# Tuning a nanobody against an Enterococcus PTS IIA subunit

The target was subunit IIA of an Enterococcus PTS sugar transporter, part of a system that couples sugar uptake to phosphorylation. The site combined a leucine-rich surface, built largely on strands, with loops bearing polar side chains and a pair of glutamates.

Target sequence: MGSPLFGKVFSLKSVPLHPLAQGILGEGVVVLPYEGKLVAPFAGEVVSILPNQHVITLRSEKGTELLIHLGINSKKAANDLFKLNKMAGDQIYPGESLIEFDLTLLKELGIDSRSMIILLEAEGEFIWKEELNYLETFVEIEEK

Starting nanobody: EVQLVESGGGLVQAGGSLRLSCVASGINVELTILAWYRQPPGNERDWVATIFLDKTFYADSVKGRFTVSRDNAKNTLYLQMNSLEPEDTATYYCWDNQYDIWGQGTLVTVSS

Folding the sequences together gives this model.
Amino acid sequence: MGSPLFGKVFSLKSVPLHPLAQGILGEGVVVLPYEGKLVAPFAGEVVSILPNQHVITLRSEKGTELLIHLGINSKKAANDLFKLNKMAGDQIYPGESLIEFDLTLLKELGIDSRSMIILLEAEGEFIWKEELNYLETFVEIEEK
Amino acid sequence: EVQLVESGGGLVQAGGSLRLSCVASGINVELTILAWYRQPPGNERDWVATIFLDKTFYADSVKGRFTVSRDNAKNTLYLQMNSLEPEDTATYYCWDNQYDIWGQGTLVTVSS
Repeated sequence: MGSPLFGKVFSLKSVPLHPLAQGILGEGVVVLPYEGKLVAPFAGEVVSILPNQHVITLRSEKGTELLIHLGINSKKAANDLFKLNKMAGDQIYPGESLIEFDLTLLKELGIDSRSMIILLEAEGEFIWKEELNYLETFVEIEEK
Repeated sequence: EVQLVESGGGLVQAGGSLRLSCVASGINVELTILAWYRQPPGNERDWVATIFLDKTFYADSVKGRFTVSRDNAKNTLYLQMNSLEPEDTATYYCWDNQYDIWGQGTLVTVSS
């Protein structure tokens, strides 16, 4: 599975105070993005976008679901900090821009841009790297 | 104002059942990630169960005995607890991801 973000990689343990980082929804990684763009990691669909637009769930054509939580405290952000290019139910193709955000503005507002990428209800072997580029393989999904 | 209020705790015999409720205000339970946590006396808060969209997730210690659900019309999260054991004794909290808000908790005591 390719990376939806371009940035520096950390384990979920790097955000120990956040309940989602304790693995309650599945295994995952943290990415500190170098660019304010979230891309589709695979062909599939958008399952949901939560109300303040900091959480998006994607489903691949093979049924694998991925949750991306943008920022650690992004729920304190003002409206429209995250520009949506897709809606729930939309089809996605690898590399399409899904959400855009301004890293400089987030930093000015004191928002931690570290983002969680969580593999829902599936297991995978994570390929640990210091950095990931867009669509660079970061996890190999185990067959059902 | 965003608020979560738990209820339904009490004293129950081992092997018994109890249903907890968490009534939400200022958020839509259908549109957020919701979870139950518990804090045993003298211990740290432990994750119990999560509901998100049509998916439910459980800690290994409660799987098969506890069921998390929600009623969208009542804006309420539930935890059905069956086959209760003394180690299930704890204060139970509901939690919401959208605002990172905790309820005040409801005490469950399971006697042998």

All structures and binding effects here were computed, not measured. Numbering is sequential along each chain and follows no antibody scheme. Each mutant was made from the best design so far, and its swaps, always in the binder, were carried forward only where noted.

## CDR3 and the hydrophobic patch

The first mutant swapped Asn97 to Lys and Gln98 to Trp in CDR3. Asn97 had grazed the target around His18 and His69, while Gln98 lay against target Pro51. Together the swaps were predicted to make binding much weaker. No reliable pose emerged, so there were no contacts to explain the loss or single out either swap.

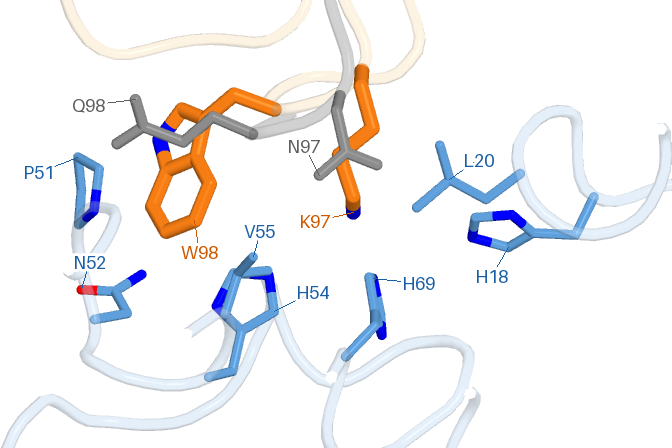
Asn97 to Lys and Gln98 to Trp, with old side chains gray, new ones orange, and target residues including His18, Pro51 and His69 blue. Here and below, any dashes link polar atoms that lie close in one sampled model; the description keeps to bonds found in a majority of the models.

Next came Ile33 to Leu in CDR1 and Phe52 to Tyr in CDR2. Ile33 had touched target Leu20, Leu25 and Leu50, and Phe52 had touched target Leu50 and Leu67. There was reason to expect weaker binding from this pair. The binder could not be placed with confidence. Perhaps the leucine patch was sensitive to altered branching or an added hydroxyl, though neither was tested alone.

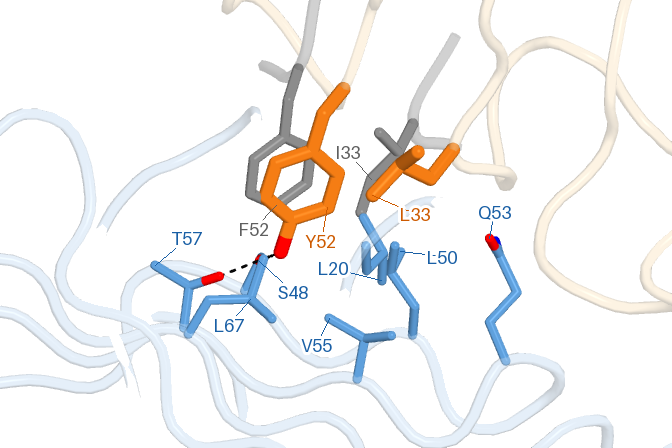
Ile33 to Leu and Phe52 to Tyr, with target Leu20, Leu50 and Leu67.

## CDR2 beside the glutamates

Lys55 to Tyr replaced a CDR2 residue that formed salt bridges with target Glu65 and Glu121. The swap boosted predicted affinity and was kept. Tyr55 hydrogen-bonded to Glu65 and lay against it, Leu120 and Glu121, while binder Thr50 gained a hydrogen bond to the backbone of target Ile24. The ring probably offered a broader packing surface than lysine, with a hydroxyl that could still engage a carboxylate.

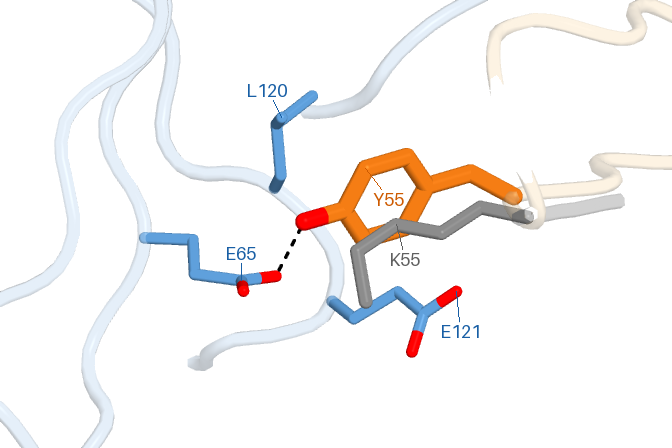
Lys55 to Tyr, with target Glu65, Leu120 and Glu121.

Tyr55 to Asn was then paired with Thr56 to Leu, changing that tyrosine and a neighbor that only brushed target Glu121. This was likely a far poorer binder than the best design so far. Neither new residue held a steady contact, and binder Thr32 and Thr50 lost hydrogen bonds to the target. Asparagine may have been too short to reach, although the leucine could also have contributed.

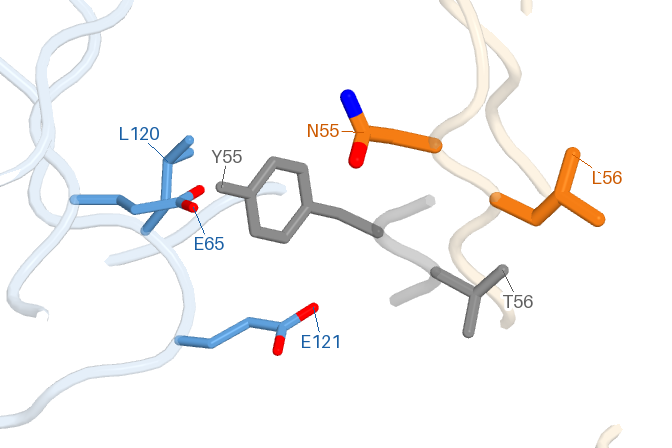
Tyr55 to Asn and Thr56 to Leu, with target Glu65, Leu120 and Glu121.

## Across CDR2 and CDR3

Another mutant combined Leu53 to Pro in CDR2 with Gln98 to Glu in CDR3. Leu53 had rested on target Ser48, and Gln98 by now sat against target Gln53. The swaps made modelled binding stronger, and both were carried forward. Pro53 met target Leu50, Glu98 touched target Asn52 and Gln53, and binder Tyr55 extended its packing to target Val47 and Thr57. Proline may have steadied CDR2 in a useful shape, but the credit could not be divided.

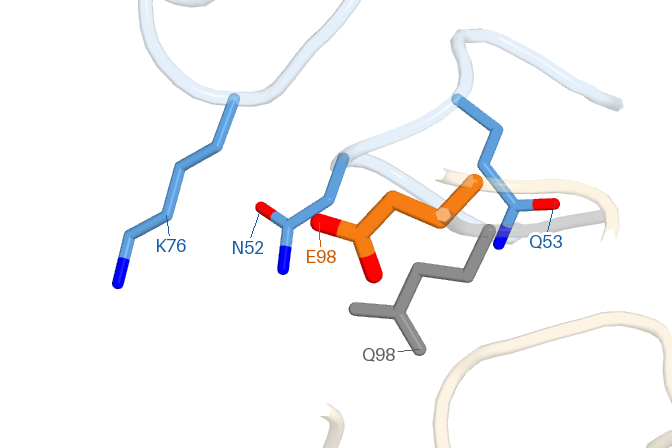
Gln98 to Glu, with target Asn52, Gln53 and Lys76.

Phe52 to Ile and Trp95 to Leu exchanged aromatic side chains for aliphatic ones. Phe52 had covered target Leu50 and Leu67, and Trp95, in CDR3, had covered target His18, Pro19 and Leu20. There was reason to expect much weaker binding. Ile52 only skimmed target Thr57 and Leu67, Leu95 found no lasting partner, and binder Asn97 lost hydrogen bonds to target His18 and His69. The smaller residues probably could not fill the same space, though their separate effects were unknown.

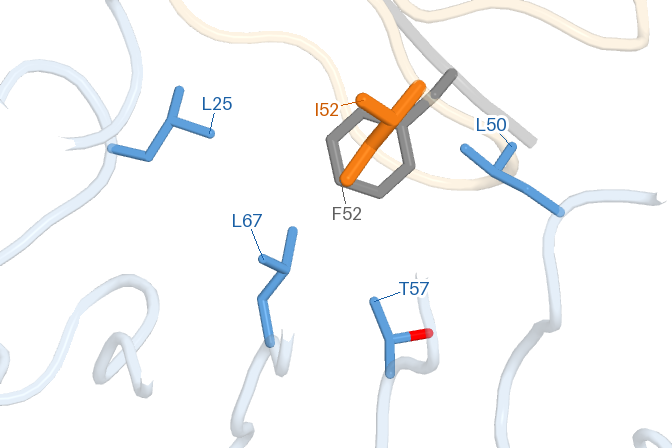
Phe52 to Ile, with target Leu25, Leu50, Thr57 and Leu67.

## CDR2 over the strands

Tyr55 to Lys restored the starting residue where the ring now touched target Val47, Thr57, Glu65 and Leu120. The swap compromised computed affinity. Lys55 made a salt bridge with Glu65 but did not reproduce the packing, suggesting that an exposed charge pair was worth less here than covered surface.

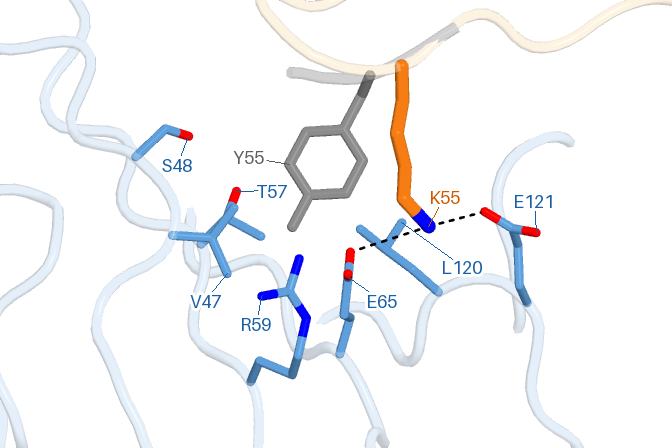
Tyr55 to Lys, with target Val47, Thr57, Glu65 and Leu120.

Phe52 to Asp changed only the residue lying on target Leu50 and Leu67. The result was likely a much poorer binder than the best design so far. The complex had no dependable pose. A plausible cause was the cost of stripping water from a carboxylate beside leucines, which offer it no polar partner.

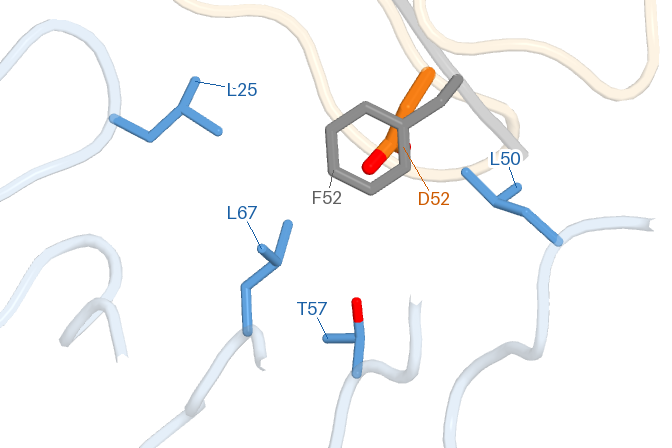
Phe52 to Asp, with target Leu25, Leu50, Thr57 and Leu67.

## CDR3 at the polar loops

Asn97 to Lys was tried with Glu98 to Asn. At this stage Asn97 hydrogen-bonded to target His18, Gln53 and His69, and Glu98 leaned on target Asn52 and Gln53. The swaps were predicted to make binding far weaker. No trustworthy arrangement was found, as with the earlier Lys97 mutant. Lysine may have been too long for this polar niche, but it was never tested alone.

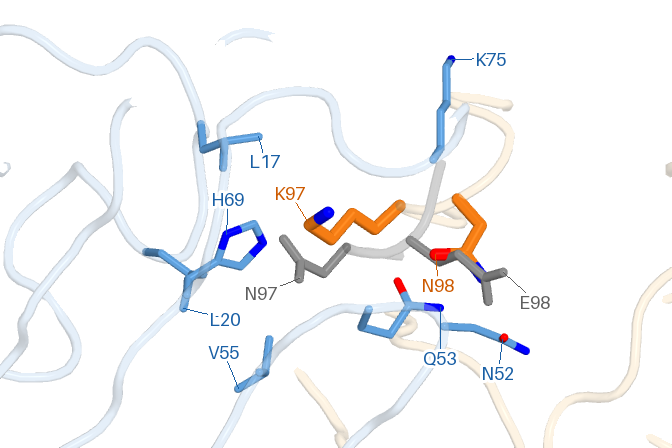
Asn97 to Lys and Glu98 to Asn, with target Asn52, Gln53 and His69.

Glu98 to Tyr followed, again replacing the side chain beside target Asn52 and Gln53. There was reason to expect that this made binding much weaker. Tyr98 touched target Asn52 and Lys75 but left Gln53, which also lost its hydrogen bond to the backbone of binder Leu31. The bulky ring may have disturbed the seating of CDR1.

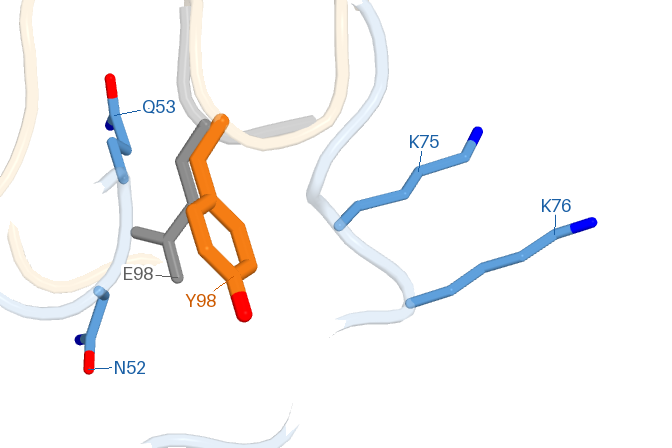
Glu98 to Tyr, with target Asn52, Gln53, Lys75 and Lys76.

## Along CDR2

Thr50 to Lys changed a small residue resting on target Leu25. The swap severely compromised predicted affinity. Lys50 reached the backbone of target Pro19 with a hydrogen bond, but its Leu25 contact disappeared and binder Trp95 came off target His18. The new bond apparently could not pay for a long, charged side chain in hydrophobic surroundings.

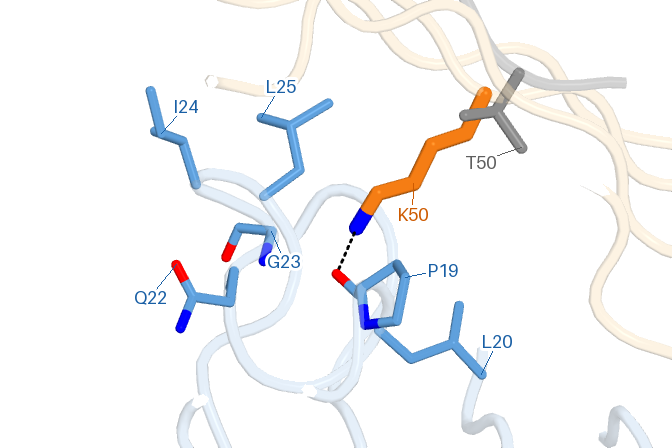
Thr50 to Lys, with target Pro19, Leu20, Ile24 and Leu25.

Pro53 to Ser came with Tyr55 to Arg. The proline had touched target Leu50, and the tyrosine had spanned target Val47, Thr57, Glu65 and Leu120. This mutant was likely a poorer binder than the best design so far. Ser53 made no consistent contact, while Arg55 formed salt bridges with target Glu65 and Glu121. Charge pairing again seemed a poor trade for packing, although losing the proline may also have mattered.

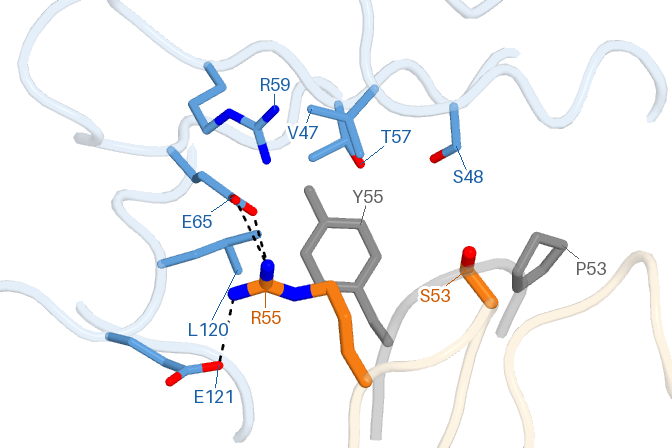
Pro53 to Ser and Tyr55 to Arg, with target Val47, Glu65, Leu120 and Glu121.

## CDR3 near target His18

Asp100 to Gln altered a CDR3 residue in only glancing contact with target Pro19. The swap made computed binding stronger and was kept. Gln100 hydrogen-bonded to target His18 and the backbone of target Ile72. Glutamine is longer than aspartate and can donate hydrogen bonds as well as accept them, which probably let it engage these loops.

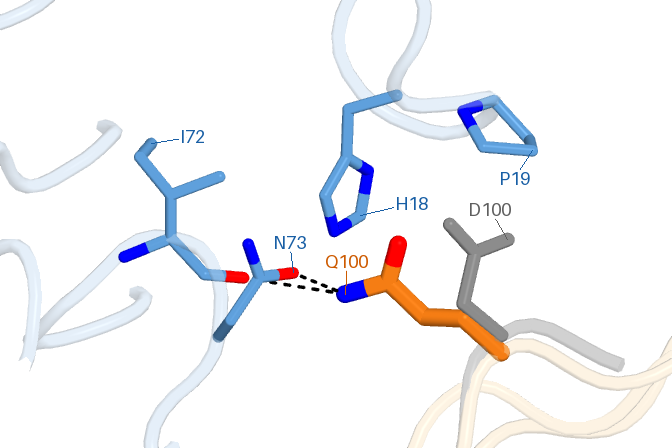
Asp100 to Gln, with target His18, Pro19, Ile72 and Asn73.

## The CDR1 and CDR2 face

Ile33 to Asn replaced a CDR1 residue that sat against target Leu20 and Leu50 and used its backbone to hydrogen-bond to target Gln53. There was reason to expect far weaker binding. No convincing pose remained, presumably because a polar amide suited the leucines badly despite its similar size.

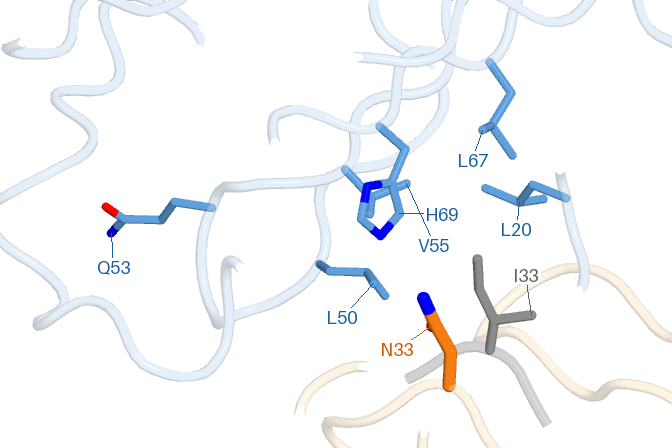
Ile33 to Asn, with target Leu20, Leu50 and Gln53.

Tyr55 to Lys was repeated with Gln100 in place. The tyrosine still covered target Val47, Thr57, Glu65 and Leu120, and hydrogen-bonded to Glu65. The swap sharply compromised modelled affinity. Lys55 formed salt bridges with target Glu65 and Glu121, but binder Thr50 and Asp54 lost contact with target Leu25 and Val47, respectively. The ring may therefore have helped seat its CDR2 neighbors too.

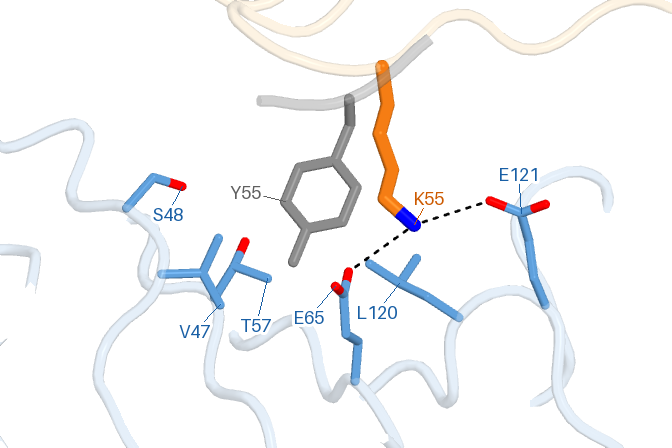
Tyr55 to Lys, with target Val47, Thr57, Glu65, Leu120 and Glu121.

## The whole interface

The best design overall carried Leu53 to Pro, Lys55 to Tyr, Gln98 to Glu and Asp100 to Gln. It was predicted to bind far better than the starting nanobody, and its interface was modelled with confidence.

Final sequence: EVQLVESGGGLVQAGGSLRLSCVASGINVELTILAWYRQPPGNERDWVATIFPDYTFYADSVKGRFTVSRDNAKNTLYLQMNSLEPEDTATYYCWDNEYQIWGQGTLVTVSS

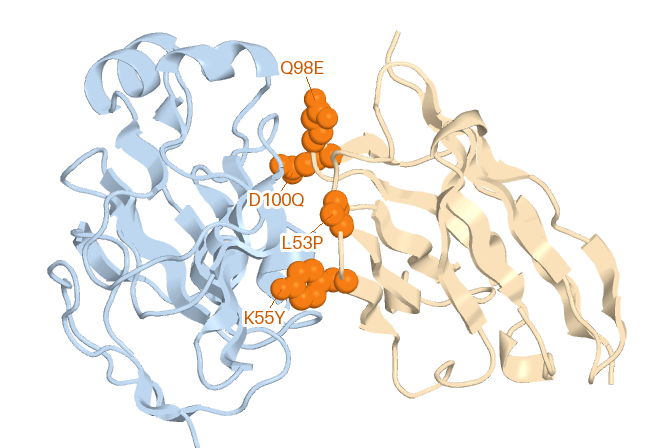
The final complex, with the target pale blue, the binder pale orange, and side chains that differ from the start as orange spheres.

The predictions favored a binder that covered the target's hydrophobic patch with Ile33, Phe52 and Trp95, alongside a compact Thr50. At binder position 55 they favored tyrosine, which could pack broadly and still hydrogen-bond to target Glu65. In CDR3, the neutral amides of Asn97 and Gln100 supplied hydrogen bonds around target His18. Binder Pro53 and Glu98 were favored as a pair, and CDR1 held target Gln53 through hydrogen bonds.

The clearest things to avoid in the binder, each tested alone, were a polar amide at 33, an acid at 52, lysine at 50 or 55, and a bulky tyrosine at 98. Paired swaps also cautioned against lysine at 97 and against shrinking the aromatics at 52 and 95. On this surface, the predictions favored adding hydrogen bonds while keeping the hydrophobic packing in place.